Target, a PqqD family protein from Pseudomonadota: MDGFMNAVTRFHRPRWVIARVIDDKTVLYQADSGEVFYLEGTAVAMWRWIAERDDFTMDDLAQAMSAAFAGDPDQMRAEIKTFIDDLVEQSLLHIGEAAACR

Starting antibody Fv, numbered sequentially along each chain: VH: QVQLQQSGPGLVKPSQTLSLTCTVAGGDTIDFRHLYSWIRQPAGKGLEWIGRIRPNSWANYNPSLKSRVTISVDTSKNQFSLRLSSVTAEDTAVYYCAREDRDEESGRGIMDVWGKGTTVTVSS VL: AIRMTQSPSSLSASVGDRVTITCQASQDISDRLNWYQQKPGKAPKLLIYVASNLQTGVPSRFSGSGFGTDFTFTISSLQPEDIATYYCQQSKRLPLTFGQGTKLEIK

Predicted starting complex, target first:
């Protein structure tokens, strides 16, 4: 399960992540590491969408971004996958139990 | 082969904002698969990491720079940039841009491609 | 921030000598340690990443080892073109930090 992500894997924001707006920038603070992440570009819209939900799947986010942004669908999906992978690696998202595997 | 081409002024007055630009060249483009960094080196001294940006994701900055730093990306120009506000003579250094390896097995923070450097002097 | 301390700060050796440089981290960084070479007036060049992996195109006389807090960089047979300053750099935690450098000269 570690490092494995698919359309049914669910993600949620862990308790140790604090989000704030500083000088019109969305900033994530990872309280365990003390590291600070200044969101930029499409990540701002993606995180705003994530913050409105208790959990979600990668397909949920991809559908929302497809409705909001024009562009190459394959590149957008690759960007979304990489963004989610990195959030998980930085412990800014936590993997929950996959809905299809319950 | 990927190259990083630096541009920006070599002389900046105290209290102004230092602005440097790095262009990705050599048949490669800025993409979300890499991280792009700025590092500086005062004359005859060691290296100090300034920060890094991942396009369409986030930036991280050295807290020693007291939030004076902004790194940004312009994908249409294939460039990433450094802004350092309220400069003093202590900001005089050679400034390097670099690319960090995205490879998950190797880990991040590995600067495999470097620009040639821009000498920046902060002086009246 | 994680402090990186290199030893020695400077070193003179003859062509053909075995050269060893050490790097100590102020806390455990596992294997997240990289080595760079910087020749006068030039940008740093990555030699070794993740403690012991040789970067593509780097001669096999260069090697690295270590885990935790203590790391070693070795040139098995010093060549004239190896005159440079060598830096270790940890990539375990932000801010990324470099050792103070080891200046290597030929006798």

All structures and binding effects described here are computer predictions, not measurements.

## Design 1

Q: Heavy-chain Arg54, in CDR-H2, forms a salt bridge with target Asp86. Light-chain Leu94, in CDR-L3, touches target Glu35 and hydrogen-bonds to it through the backbone. What happens with Arg54 to Gly and Leu94 to Asp?

A: The design scores far below the parent sequence, with no reliable binding pose. Glycine cannot form the salt bridge, and aspartate may repel Glu35.

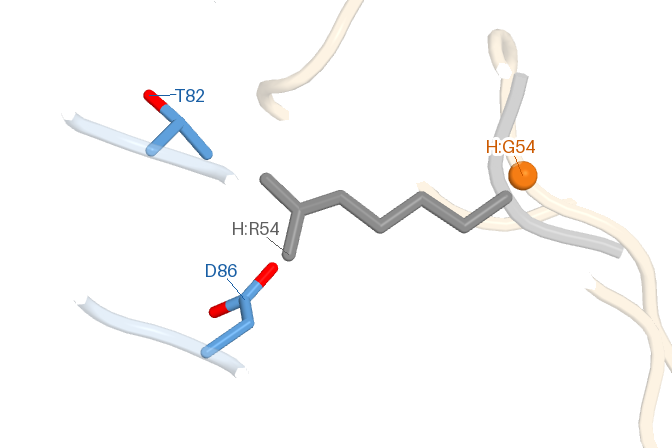
Heavy-chain Arg54 to Gly, overlaid on the parent pose near target Thr82 and Asp86, with old side chains gray, new ones orange and target residues blue. Each close-up shows one of several predicted models, with close polar atoms joined by dashes; the text goes by what most predictions agree on, which may be fewer bonds.

## Design 2

Q: What about uncharged replacements at the same sites, heavy-chain Arg54 to Leu and light-chain Leu94 to Asn?

A: This pair also lands far below the parent, and its placement is uncertain. Neither mutation adds an acid, so the missing arginine is a likely shared cause.

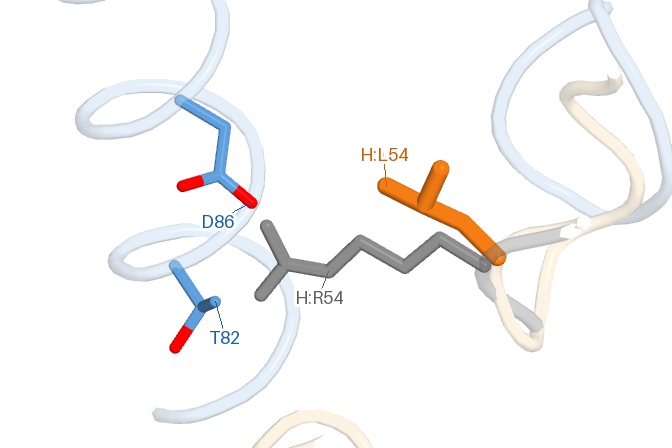
Heavy-chain Arg54 to Leu, overlaid on the parent pose near target Thr82 and Asp86.

## Design 3

Q: Heavy-chain Asn56, in CDR-H2, hydrogen-bonds with target loop residue Glu40 and the backbone of Thr42. How does Asn56 to Tyr fare with heavy-chain Arg54 to Asp?

A: It scores far below the parent, without a dependable pose. Aspartate probably repels target Asp86, and tyrosine may crowd the loop.

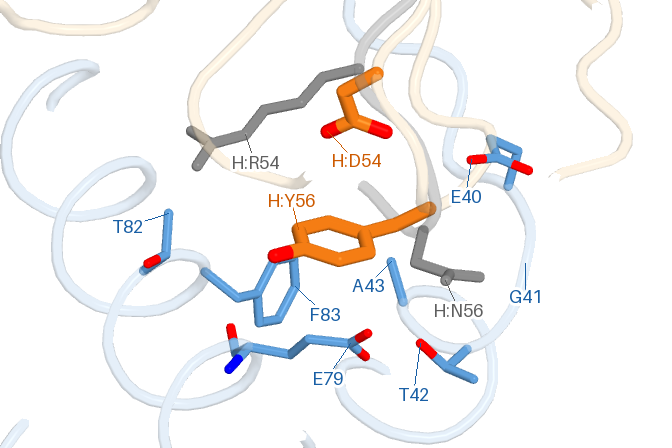
Heavy-chain Asn56 to Tyr and Arg54 to Asp, overlaid on the parent pose near target Glu40, Thr42 and Thr82.

## Design 4

Q: Heavy-chain Ser57, in CDR-H2, pairs backbone to backbone with target Glu40. What follows from Ser57 to Gly, plus light-chain Leu94 to Phe beside target Glu35?

A: The result is far below the parent. Gly57 keeps the pairing and Phe94 reaches target Phe37, but heavy-chain Ile53 and Asn56 lose contacts with Glu40. Flexible glycine may unsettle CDR-H2.

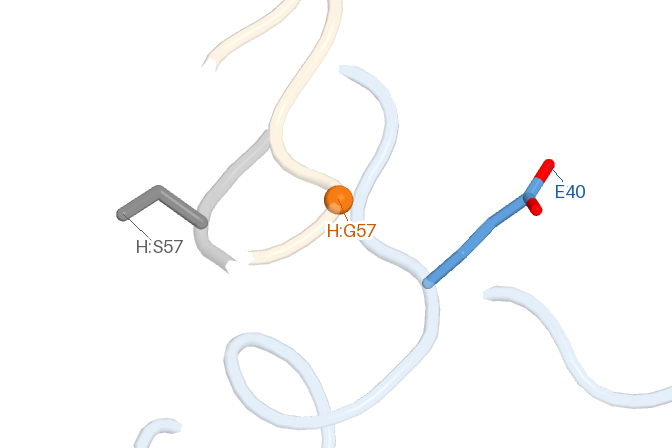
Heavy-chain Ser57 to Gly beside target Glu40, with the parent overlaid on the new pose.

## Design 5

Q: Heavy-chain Ile53, in CDR-H2, rests against target Glu40, which Asn56 also contacts. What do heavy-chain Ile53 to Tyr and Asn56 to Ser do?

A: Together they score below the parent. Tyr53 still meets Glu40, but Ser56 only grazes the target helices. Losing the hydrogen bonds to target Glu40 and Thr42 is a plausible cost.

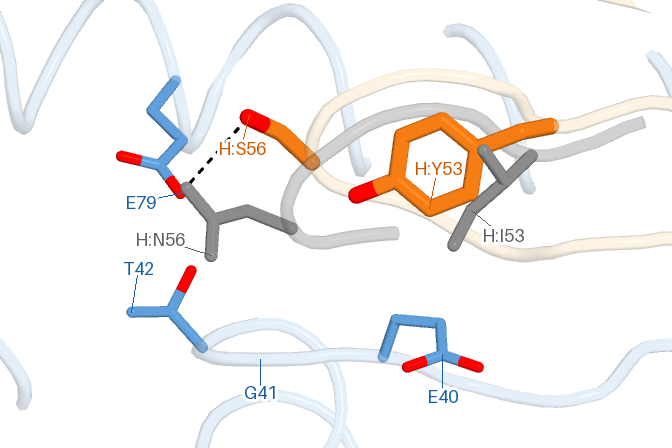
Heavy-chain Asn56 to Ser and Ile53 to Tyr near target Glu40, Thr42 and Glu79.

## Design 6

Q: Heavy-chain Asn60, in CDR-H2, hydrogen-bonds to the backbone of target Val36 and touches Phe37. How does Asn60 to Asp do with heavy-chain Ser57 to Asp, beside target Glu40?

A: It falls far below the parent, and no convincing pose emerges. Aspartate lacks asparagine's side-chain hydrogen-bond donor, and both new charges probably suit this acidic surface poorly.

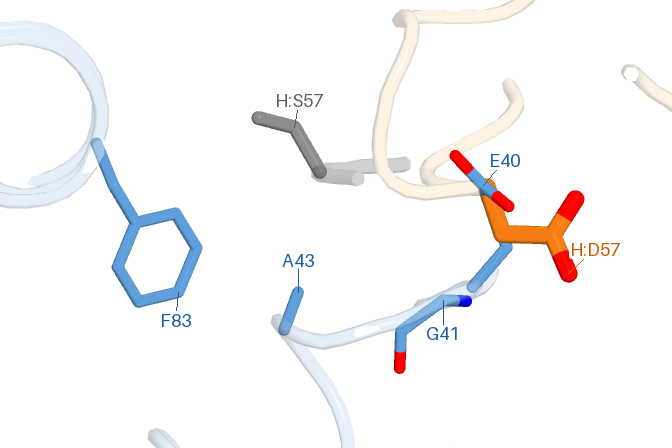
Heavy-chain Ser57 to Asp, overlaid on the parent pose near target Glu40, Ala43 and Phe83.

## Design 7

Q: Heavy-chain Phe32, in CDR-H1, lies against target helix residues Ala78, Glu79 and Thr82. Light-chain Arg93, in CDR-L3, brushes target Ser33 and Glu35. What comes of Phe32 to Arg and Arg93 to Asp?

A: The design scores far below the parent and cannot be placed reliably. Removing a ring from the helix could be responsible, as could putting an acid near Glu35.

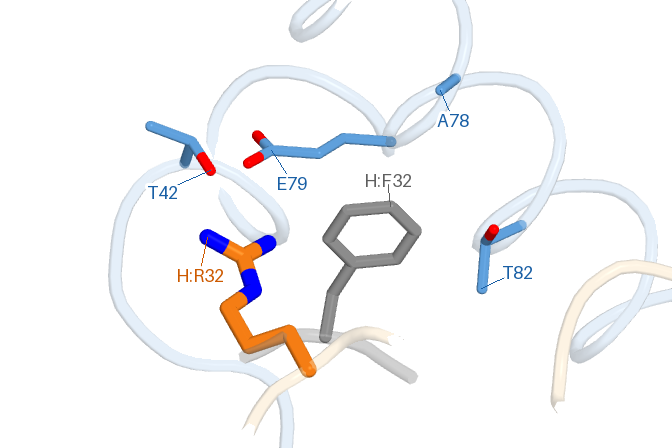
Heavy-chain Phe32 to Arg near target Ala78, Glu79 and Thr82.

## Design 8

Q: Heavy-chain Tyr61, in CDR-H2, leans on target Tyr38. What if Tyr61 to Leu joins heavy-chain Ser57 to His at the Glu40 backbone pairing?

A: The score drops far below the parent's, leaving the pose unresolved. Histidine may fit poorly in serine's place, and leucine gives up an aromatic contact.

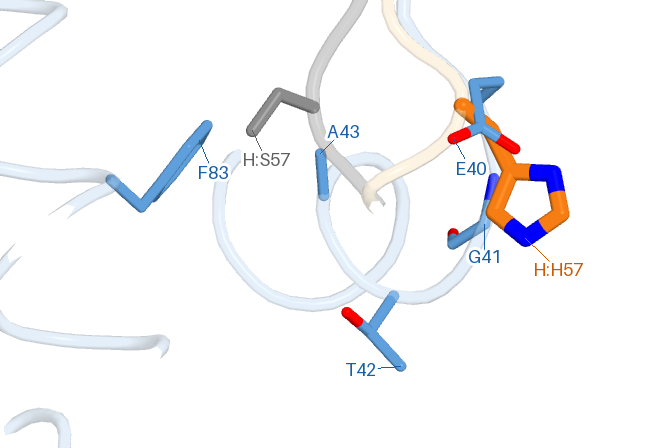
Heavy-chain Ser57 to His, overlaid on the parent pose near target Glu40, Ala43 and Phe83.

## Design 9

Q: Heavy-chain Ala59, in CDR-H2, pairs with the backbone of target strand residue Tyr38. How does Ala59 to Ile fare with light-chain Leu94 to Tyr, beside target Glu35?

A: This design scores above the parent and replaces it. Both positions keep their backbone hydrogen bonds, while Ile59 gains contact with target Glu40 and Tyr94 with Phe37. Heavy-chain Arg108, in CDR-H3, trades target Glu89 for Glu35 and Gln90. The larger side chains probably cover more of the strand, though their contributions cannot be separated.

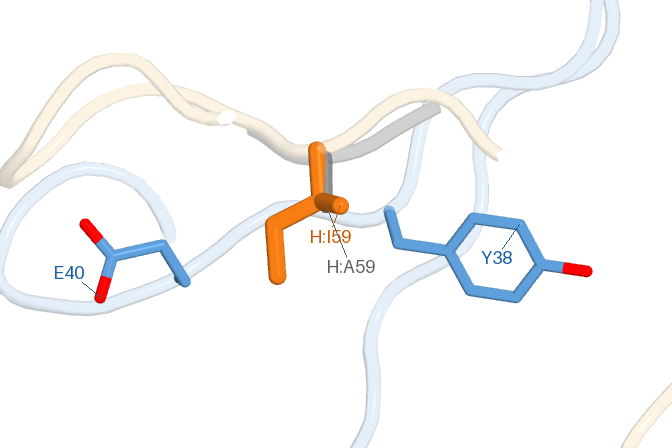
Heavy-chain Ala59 to Ile beside target Tyr38 and Glu40.

## Design 10

Q: Heavy-chain Asn56 now bonds with target Glu40, Thr42 and Glu79, while light-chain Tyr94 touches Glu35 and Phe37. What about Asn56 to Gln and Tyr94 to Leu?

A: The design scores about level with the parent, which stays. Gln56 loses Glu79 but keeps the other bonds, suggesting either amide can serve. Leu94 loses Phe37, so that contact seems dispensable.

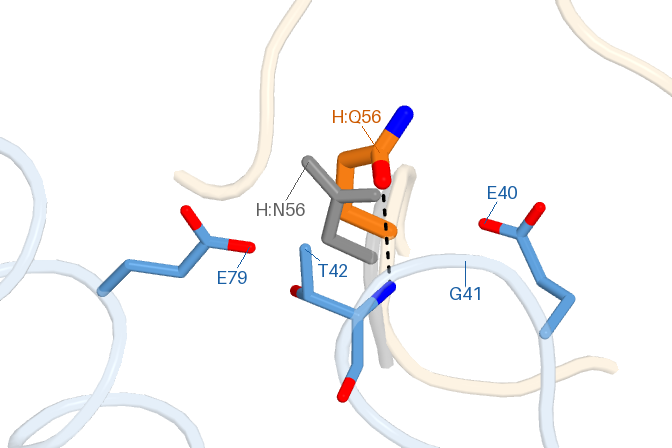
Heavy-chain Asn56 to Gln near target Glu40, Thr42 and Glu79.

## Design 11

Q: Heavy-chain Leu35, in CDR-H1, and Gly109, in CDR-H3, make no lasting target contact. What do Leu35 to Ile and Gly109 to Lys do?

A: They score above the parent, and both carry forward. Neither new residue steadily touches the target, and heavy-chain Arg108 loses its bonds to target Glu35 and Gln90, so contacts do not explain the gain. Lysine's attraction to the acidic surface is one possibility.

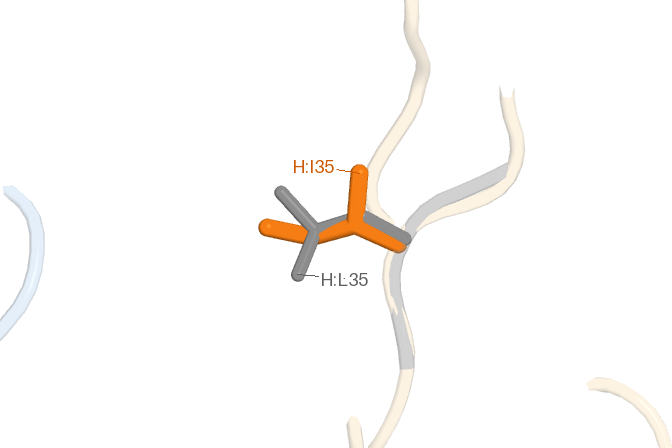
Heavy-chain Leu35 to Ile, with no target residue close enough to draw.

## Design 12

Q: Heavy-chain Ser57 and Ile59 pair with the backbone of target Glu40 and Tyr38, respectively. What follows from Ser57 to Asp and Ile59 to Glu?

A: The pair scores far below the parent, with no trustworthy pose. Both acids would sit near Glu40, making repulsion a likely cause.

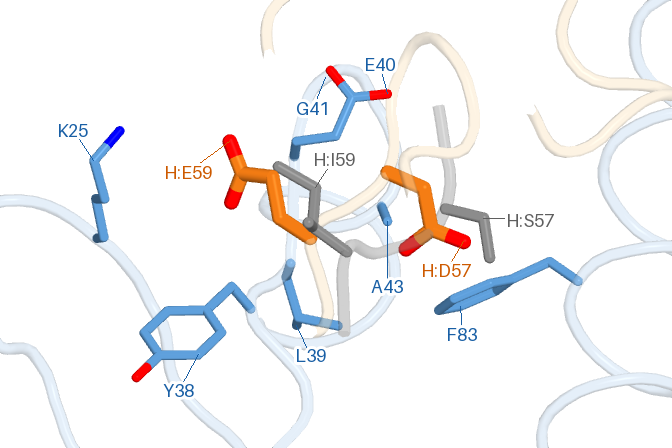
Heavy-chain Ser57 to Asp and Ile59 to Glu, overlaid on the parent pose near target Tyr38 and Glu40.

## Design 13

Q: Heavy-chain Trp58, in CDR-H2, nestles between strand and helix, touching target Phe37, Leu39, Phe83, Asp86, Leu87 and Gln90. How does Trp58 to Tyr do with light-chain Tyr94 to Leu, beside target Glu35 and Phe37?

A: It roughly ties the parent and is not kept. Tyr58 retains only Phe37 and Asp86, but hydrogen-bonds to the latter, and Leu94 keeps its position's contacts. Heavy-chain Lys109 gains salt bridges with target Asp86 and Glu89. These polar contacts may offset the lost packing.

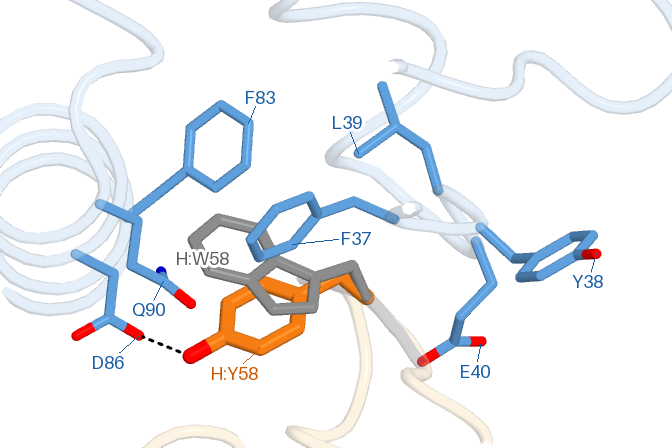
Heavy-chain Trp58 to Tyr among target Phe37, Leu39, Phe83 and Asp86.

## Design 14

Q: Heavy-chain Pro55, in CDR-H2, grazes target Glu40, whose backbone pairs with Ser57. What comes of heavy-chain Pro55 to Leu and Ser57 to Trp?

A: The score sinks far below the parent's. Trp57 keeps the pairing and reaches target Ala43, Glu79, Thr82 and Phe83, but Leu55 makes no steady contact. Heavy-chain Ile53 and Asn56 lose contacts with the target loop, suggesting a distorted CDR-H2.

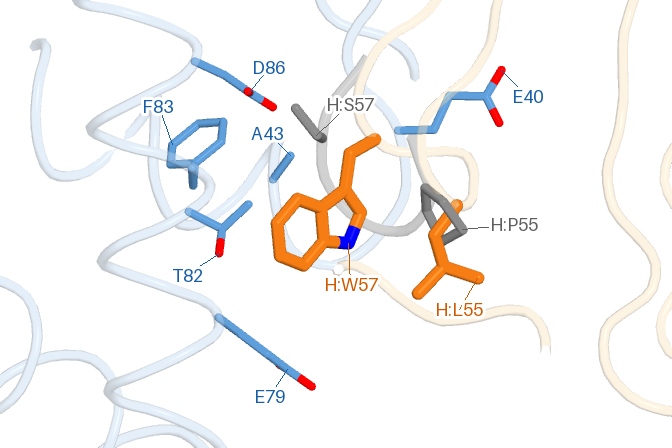
Heavy-chain Ser57 to Trp and Pro55 to Leu near target Glu40, Glu79 and Phe83.

## Design 15

Q: Heavy-chain Arg102, in CDR-H3, forms salt bridges with target Asp86 and Glu89. What about Arg102 to Tyr with light-chain Tyr94 to Phe, beside target Glu35 and Phe37?

A: The design scores about the same as the parent, which remains. Phe94 preserves tyrosine's contacts, while Tyr102 has no steady partner. Those salt bridges appear expendable, perhaps because other basic residues lie nearby.

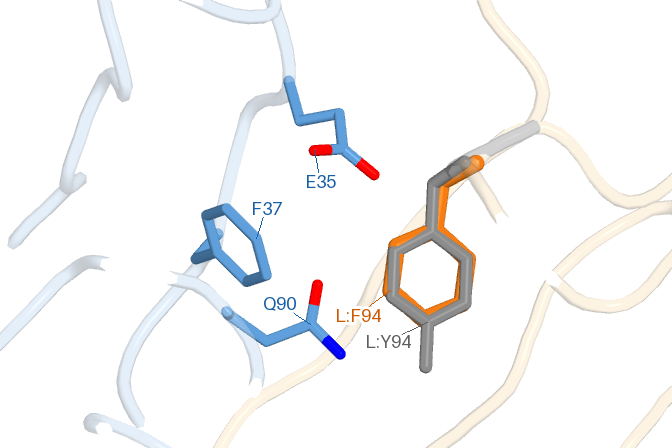
Light-chain Tyr94 to Phe near target Glu35, Phe37 and Gln90.

## Design 16

Q: Heavy-chain Arg54 contacts target Thr82 and Asp86, while Asn60 meets Val36 and Phe37. How do heavy-chain Arg54 to Glu and Asn60 to Phe fare?

A: They score far below the parent and yield no reliable pose. Glutamate probably repels Asp86, and phenylalanine's ring cannot donate a hydrogen bond to Val36.

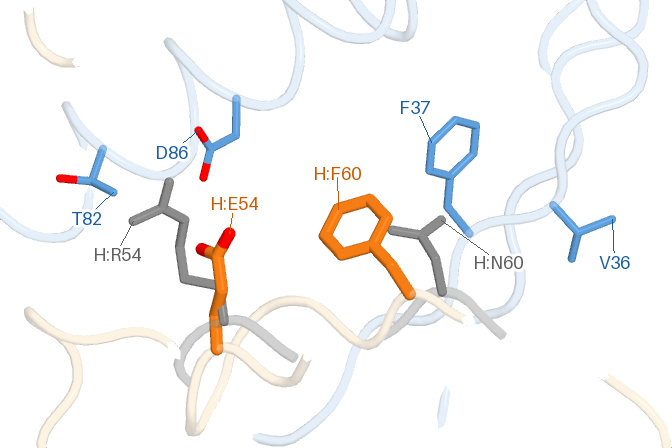
Heavy-chain Arg54 to Glu and Asn60 to Phe, overlaid on the parent pose near target Val36, Phe37 and Asp86.

## What this target wants

Design 11 is the best overall and scores far above the start, with a confidently predicted interface. It carries heavy-chain Leu35 to Ile, Ala59 to Ile and Gly109 to Lys, plus light-chain Leu94 to Tyr.

Final sequence: VH: QVQLQQSGPGLVKPSQTLSLTCTVAGGDTIDFRHIYSWIRQPAGKGLEWIGRIRPNSWINYNPSLKSRVTISVDTSKNQFSLRLSSVTAEDTAVYYCAREDRDEESGRKIMDVWGKGTTVTVSS VL: AIRMTQSPSSLSASVGDRVTITCQASQDISDRLNWYQQKPGKAPKLLIYVASNLQTGVPSRFSGSGFGTDFTFTISSLQPEDIATYYCQQSKRYPLTFGQGTKLEIK

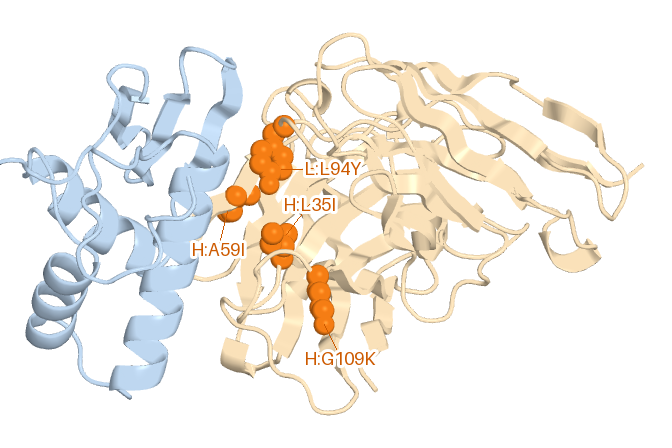
The final complex, with the target pale blue, the binder pale orange and mutated side chains as orange spheres.

The predictions favor a CDR-H2 that follows the target backbone from Val36 to Thr42. On the heavy chain, that means Arg54 facing target Asp86, an amide at 56, serine at 57, tryptophan or tyrosine at 58, isoleucine at 59 and Asn60. Heavy-chain Phe32 and Tyr61 supply flanking aromatic contacts. Light-chain position 94 accepts tyrosine, phenylalanine or leucine, and heavy-chain Arg102 appears replaceable.

Avoid adding acids near target Glu35, Glu40 or Asp86, and avoid replacing heavy-chain Arg54 or Ser57. Every design that does so scores far below its parent, although each carries two mutations, so the blame on any one remains an inference.